# Interface replacements in a nanobody designed against Antigen 84

The target was Antigen 84 from Pseudoclavibacter.

Target sequence: MRHRRFNVRSEDVRTKRFNALKFDGCYDVREVDQFLDQAAAALEGHENGEPDQAQIVTAHEVEAVKFTSRVYERGYSAQEVDVFLEELATALGSYESETGAEGVADA

Starting nanobody, numbered sequentially along the chain: DVQLVESGGGLVQPGGSLRLSCAASESDDFIVYDAWYRQGPGEQRELVAVIFFSGSTKYADSVKGRFTISRDNAKNMVYLLMSNLRPEDTAVYYCNRNFKGPWGQGTQVTVSS

Structure prediction before any mutation:
Amino acid sequence: MRHRRFNVRSEDVRTKRFNALKFDGCYDVREVDQFLDQAAAALEGHENGEPDQAQIVTAHEVEAVKFTSRVYERGYSAQEVDVFLEELATALGSYESETGAEGVADA
Amino acid sequence: DVQLVESGGGLVQPGGSLRLSCAASESDDFIVYDAWYRQGPGEQRELVAVIFFSGSTKYADSVKGRFTISRDNAKNMVYLLMSNLRPEDTAVYYCNRNFKGPWGQGTQVTVSS
């Protein structure tokens, strides 16, 4: 089992860097960046106790996201992104279990 | 920057129906979600319905079972079908993508006898 001393925080998401690849096994940089911006906002809201804006993106949506694969353009290593998404889903899921909320506003 | 334009509001009797439309400009943005919000007189803007990139939807308890959000990606359109409208649904309705500015002018829905 993998050891984690601490859950991913919003700052970790905002500073996370992925290797940029040009060929197989990479995701569209813009799509990953835009999704992670939303996930970071969700984590930040949980961290600050501000639930109304923080709970749009949930662990479920992190588990469901699919990015466009790039072949002839630079993109983020899909392997590195996928590993980070797993960590991110774990962090969001931890908050969602503690509050009894699913992290999505009852829209 | 994406621009969102709401339309389809109006005056309707209780129990009536309306379909709101949200036209999105062309954009390179990855859609994490599109959402409808509303702001009643003297109230804060509240989330009404969300549609995620996955197609999953969520609704505020106050509208669950009466409102349906949908998206047509080919037309860059988001819709809110409102049924069995009540006076408390009176508000300016806004659509937004990824909870980012800019917000549109909204479309007024008035439910009154």

All structures and outcomes described here were predicted by computation, and none was measured experimentally.

## Aromatic side chains of the three CDRs

The first step, p.Tyr33Met in CDR1, left predicted binding essentially unchanged. Tyrosine and methionine both rested against target Ile56, suggesting that a flexible nonpolar chain could stand in for the ring. The starting design remained the baseline, the best design so far.

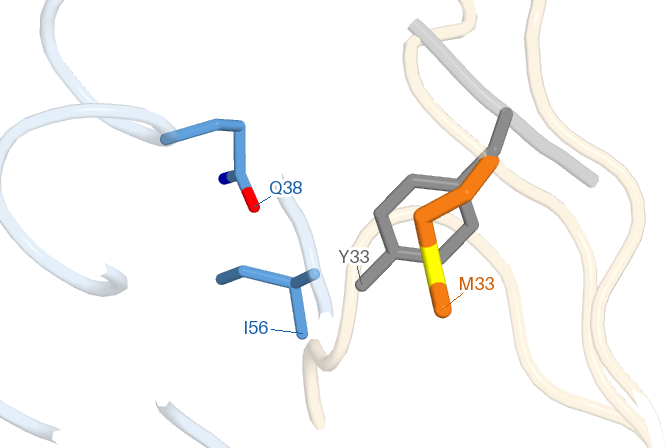
Replacement p.Tyr33Met near target Gln38 and Ile56, with the old side chain gray, the new one orange and target residues blue. Throughout, dashed lines are the polar contacts of just the one model drawn; the text counts only contacts that most of the models share.

With p.Phe52His in CDR2, predicted affinity rose, and the variant became the baseline. Phenylalanine had lain against target Ile56 and Glu61. Histidine kept the Glu61 contact and hydrogen-bonded to the backbone of target Gln55 and Ile56, probably satisfying polar groups that a phenyl ring could not. Binder Leu47 and Phe99 also gained contacts with target Asp52 and Ile56, respectively.

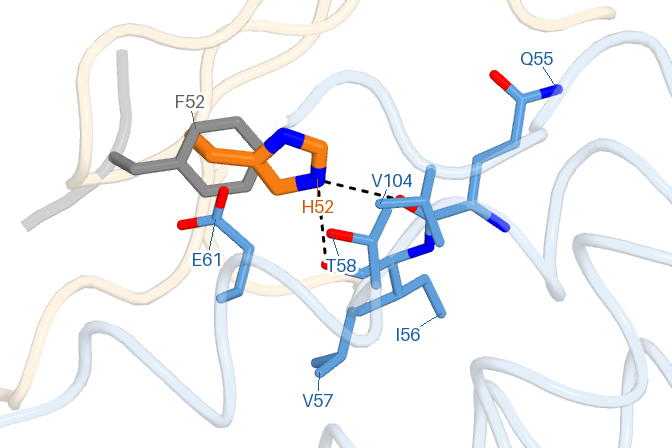
Replacement p.Phe52His with target Gln55, Ile56 and Glu61.

The CDR3 replacement p.Phe99Met scored about level with the baseline and was not kept. Phenylalanine had touched target Gln53 and Ile56, whereas methionine reached only Ile56, so the Gln53 contact appeared dispensable.

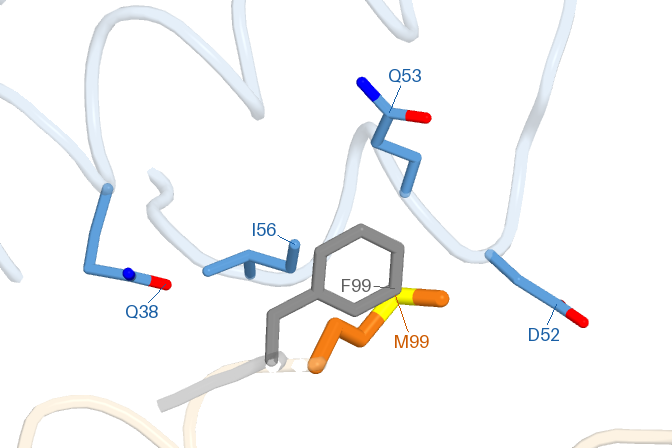
Replacement p.Phe99Met with target Gln53 and Ile56.

In CDR1, p.Phe30Tyr sharply reduced predicted binding and was discarded. Phenylalanine had nestled among target Glu31, Phe35, Val65 and Phe67, with its backbone hydrogen-bonded to target Gln34. The variant could not be placed reliably, so its contacts were unknown. The added hydroxyl may have been hard to accommodate in this largely nonpolar pocket.

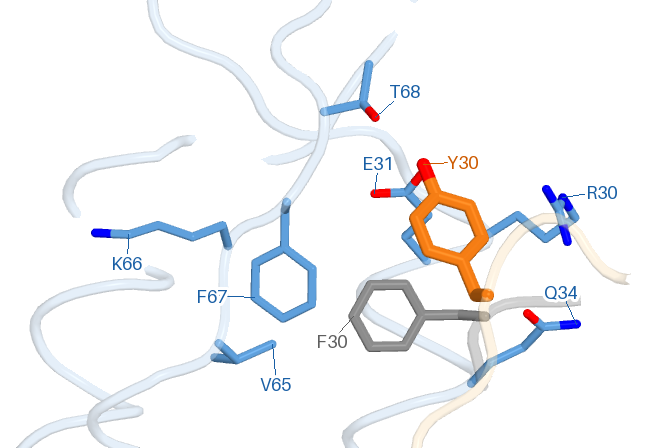
Replacement p.Phe30Tyr, overlaid on the baseline pose, with target Glu31, Val65 and Phe67.

The next step, p.Tyr33Trp, scored far below the baseline and was also dropped. Tyrosine had leaned on target Ile56, but no dependable binding geometry emerged with tryptophan. Since methionine had been tolerated, the bulk and rigidity of the indole were a plausible cause.

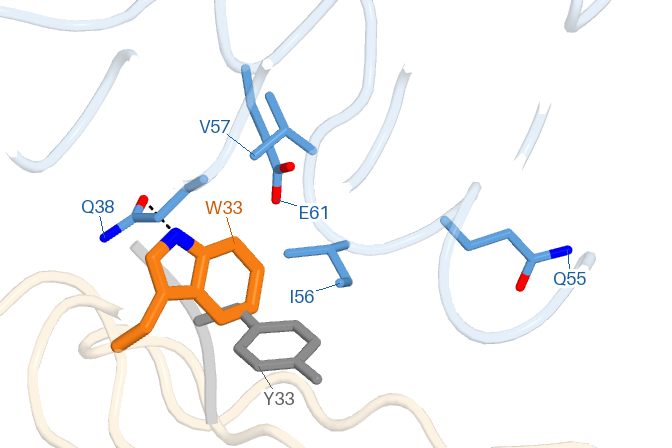
Replacement p.Tyr33Trp with target Gln38 and Ile56.

## The CDR2 serines and the pocket around binder Phe30

Predicted affinity held steady with p.Ser56Asn in CDR2, and the baseline stood. Serine had only grazed target His60 and Glu61. The longer asparagine settled against His60, with no evident benefit.

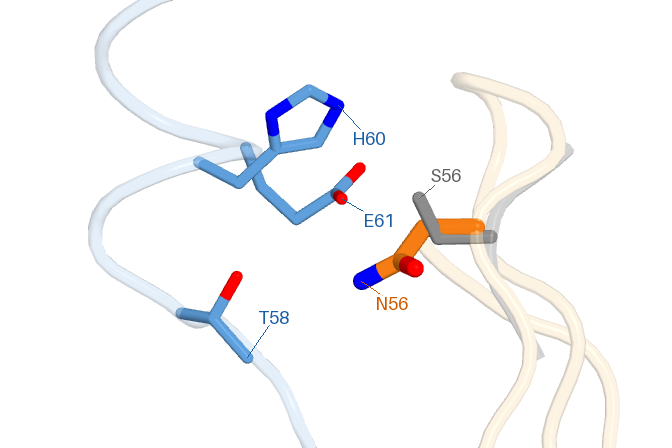
Replacement p.Ser56Asn with target His60 and Glu61.

After p.Phe30Glu, predicted affinity fell steeply, so phenylalanine was retained. The ring had engaged target Glu31, Phe35, Val65 and Phe67, whereas the variant's placement was uncertain. Burying a carboxylate among nonpolar side chains, next to another glutamate, would be expected to be costly.

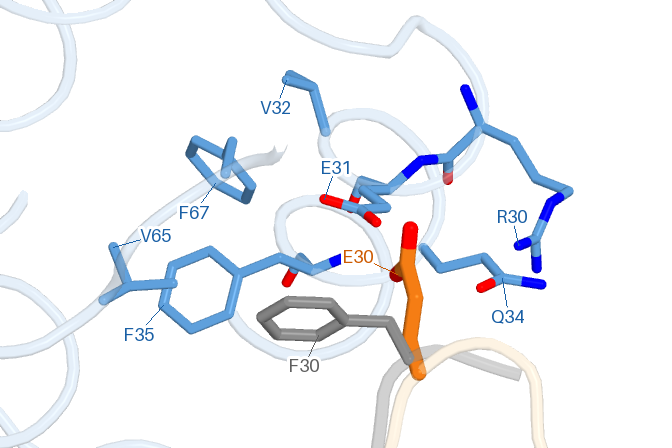
Replacement p.Phe30Glu, overlaid on the baseline pose, with target Glu31, Phe35 and Phe67.

The CDR2 replacement p.Ser54Tyr greatly underperformed the baseline in silico and was set aside. Serine had hydrogen-bonded to target Glu61, but tyrosine yielded no trustworthy model of the complex. Its hydroxyl sits at the far end of a large ring and probably could not reproduce that short-range bond.

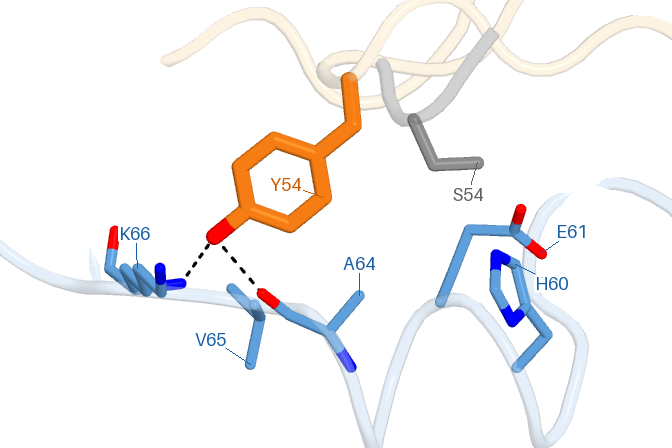
Replacement p.Ser54Tyr with target His60, Glu61 and Ala64.

At the same position, p.Ser54Lys strongly reduced predicted binding and was not adopted. Lysine lay against target Ala64 and lost the hydrogen bond to target Glu61, although binder His52 gained one to that residue. Opposite charges did not produce a salt bridge, perhaps because lysine was too long for the spacing.

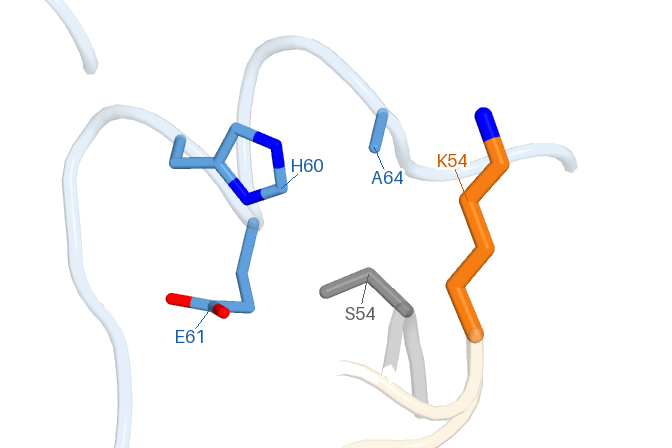
Replacement p.Ser54Lys with target Glu61 and Ala64.

The variant carrying p.Ser54Gln scored below the baseline, which was kept. Glutamine preserved the hydrogen bond to target Glu61, packed against it and also bonded to target His60. Elsewhere, binder Asp28 formed a salt bridge with target Arg30, and binder His52 bonded to Glu61. These richer contacts did not explain the decline.

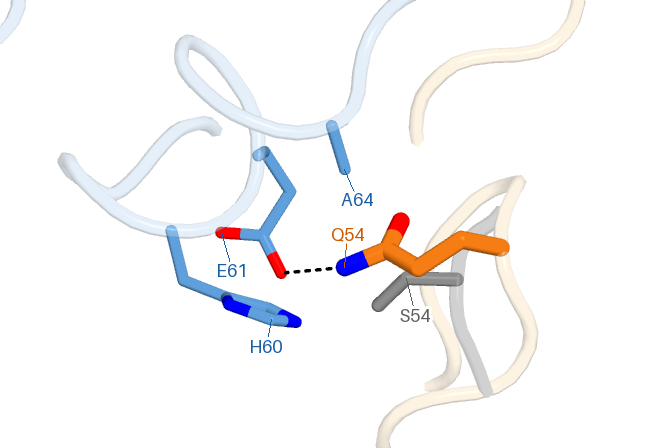
Replacement p.Ser54Gln with target His60 and Glu61.

Back in CDR1, p.Phe30Asn caused a large fall in predicted affinity and was rejected. No reliable arrangement was found for the variant. A small polar amide presumably could not replace the ring's packing against target Phe35, Val65 and Phe67.

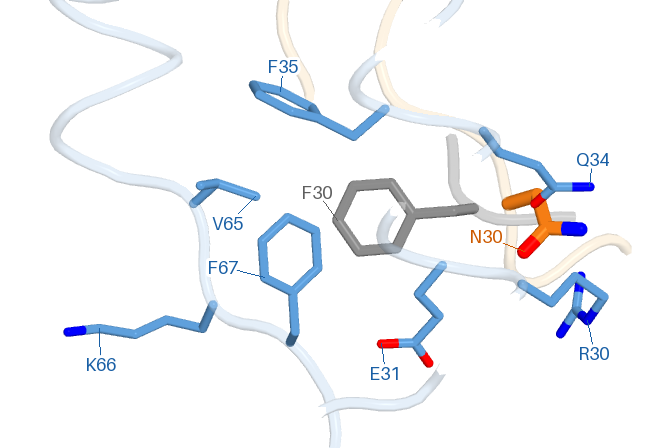
Replacement p.Phe30Asn, overlaid on the baseline pose, with target Phe35, Val65 and Phe67.

The following step, p.Phe30Pro, scored far below the baseline and went no further. Proline touched target Glu31 and Gln34 but missed Phe35, Val65 and Phe67, and the backbone hydrogen bond to Gln34 disappeared. Nonpolar character alone seemed insufficient without the reach of phenylalanine, and proline may also have constrained the loop.

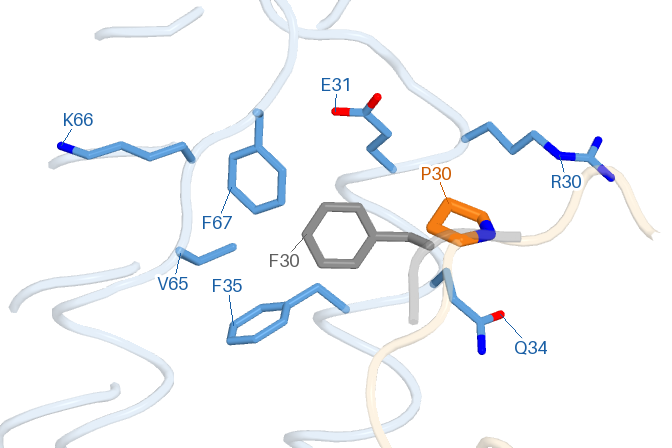
Replacement p.Phe30Pro with target Glu31, Gln34, Phe35 and Phe67.

With p.Ser54Asn, predicted binding was greatly reduced, and serine stayed. Asparagine merely brushed target His60, Glu61 and Ala64, without the hydrogen bond to Glu61. Every replacement tried here was larger than serine, suggesting a need for a compact hydrogen-bond donor. Consistent with this, glutamine alone had kept the bond and had cost the least.

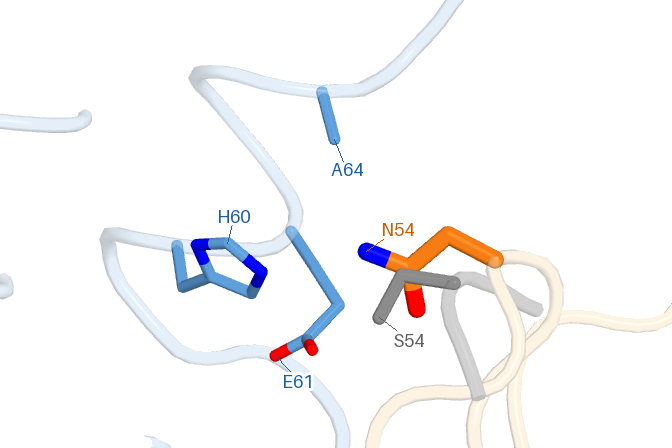
Replacement p.Ser54Asn with target His60, Glu61 and Ala64.

## CDR1 against the target helix bearing Phe35 and Gln38

The replacement p.Val32Leu underperformed the baseline in silico and was not carried forward. Like valine, leucine met target Phe35 and Gln38. However, binder Phe30, Asn98 and Phe99 lost their packing against target Val65, Gln38 and Gln53, respectively, and nothing was gained in return.

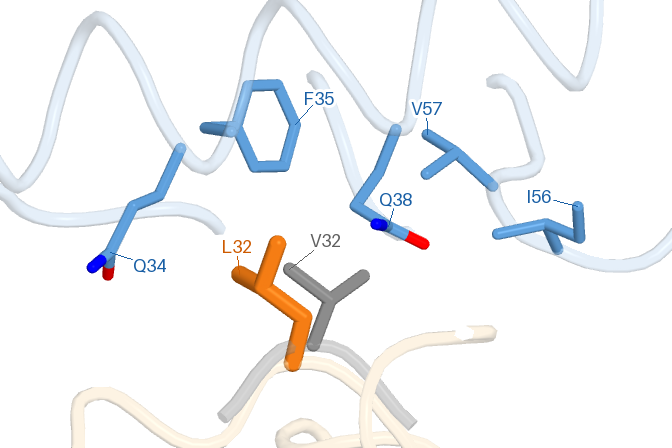
Replacement p.Val32Leu with target Gln34, Phe35 and Gln38.

The replacement p.Val32Ile outperformed the baseline in silico and took its place. Isoleucine kept the contacts with target Phe35 and Gln38 and added Gln34, while binder His52 gained a hydrogen bond to target Glu61. The same neighboring contacts were lost as with leucine, so those losses alone could not explain leucine's result. Isoleucine may have suited the helix by extending valine while preserving its branch at the beta carbon.

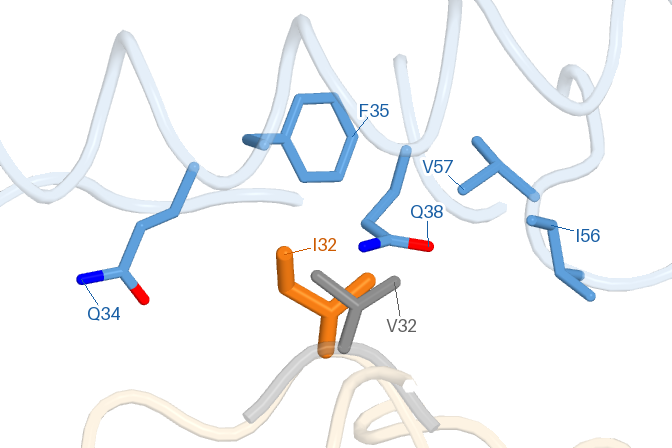
Replacement p.Val32Ile with target Gln34, Phe35 and Gln38.

## The surroundings of target Glu61 and the CDR1 rim

On this baseline, p.Ser56Ala lowered predicted affinity and was not retained. Both side chains made only glancing contact with target His60 and Glu61, but the nanobody shifted. Binder Phe30 traded target Glu31 for Val65 and a backbone hydrogen bond to Gln34, and binder Ile32 lost its Gln34 contact. Target Glu61 lost its bond to binder His52 and gained one to the backbone of binder Ser54. As asparagine had been tolerated earlier, a polar side chain here may have helped indirectly.

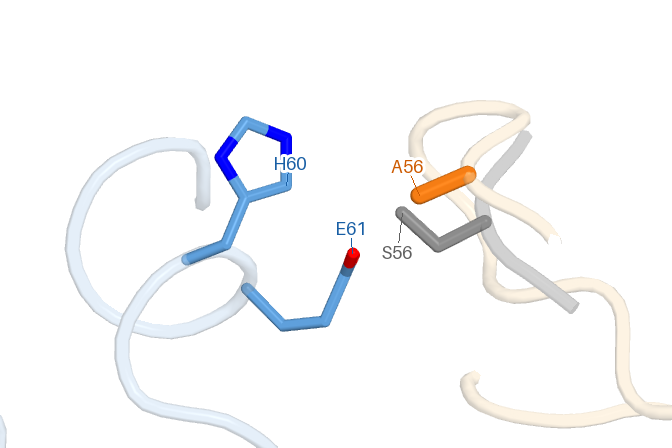
Replacement p.Ser56Ala with target His60 and Glu61.

With p.His52Arg, predicted binding improved, giving a new baseline. Arginine preserved the hydrogen bonds to the backbone of target Gln55 and Ile56 and the packing against target Glu61, while a salt bridge replaced histidine's hydrogen bond to Glu61. Its positively charged guanidinium group probably suited both the backbone carbonyls and the carboxylate.

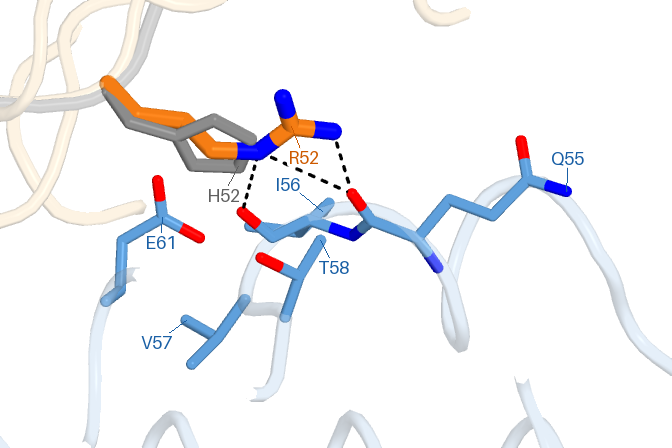
Replacement p.His52Arg with target Gln55, Ile56 and Glu61.

In CDR1, p.Asp29Trp made no appreciable difference to predicted affinity and was left out. Aspartate had made no consistent contact, whereas tryptophan spread across target Arg30, Glu31 and Gln34. Covering these polar residues with an aromatic ring apparently offered little net benefit.

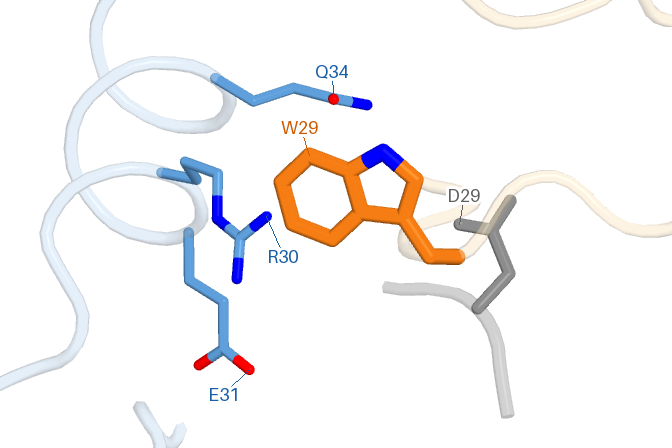
Replacement p.Asp29Trp with target Arg30, Glu31 and Gln34.

## The interface as a whole

The best design combined p.Val32Ile with p.Phe52Arg, the latter reached through histidine. It scored far above the starting nanobody, and its interface was predicted with moderate confidence.

Final sequence: DVQLVESGGGLVQPGGSLRLSCAASESDDFIIYDAWYRQGPGEQRELVAVIRFSGSTKYADSVKGRFTISRDNAKNMVYLLMSNLRPEDTAVYYCNRNFKGPWGQGTQVTVSS

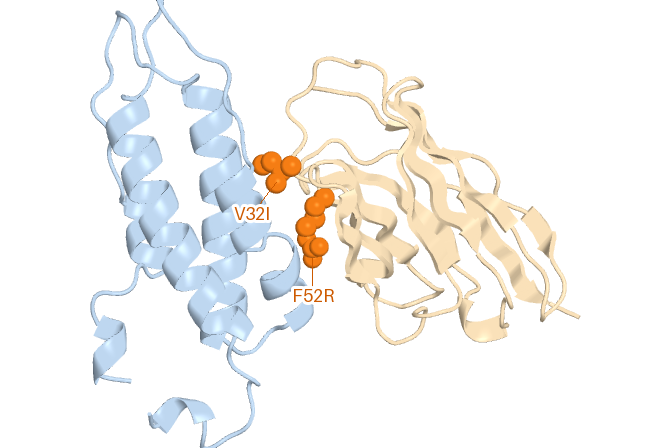
The final complex, with the target pale blue, the binder pale orange and side chains differing from the start as orange spheres.

The predictions favored a closely fitted nonpolar anchor in CDR1: binder Phe30 against target Phe35, Val65 and Phe67, supported by beta-branched Ile32 along target Gln34, Phe35 and Gln38. In CDR2 they favored hydrogen-bond donors, with binder Arg52 linking the target backbone at Gln55 and Ile56 to Glu61, and the small Ser54 bonding to that same glutamate. Binder position 56 appeared to prefer a polar residue, and its serine also bonded to Glu61 in the final model. Binder Phe53, Lys58 and Asn98 made further contacts but were never varied.

Methionine was tolerated at binder positions 33 and 99, and tryptophan at 29, without predicted gain. The predictions argued against replacing binder Phe30, even with tyrosine, against enlarging Ser54, and against leucine at 32, tryptophan at 33 or alanine at 56.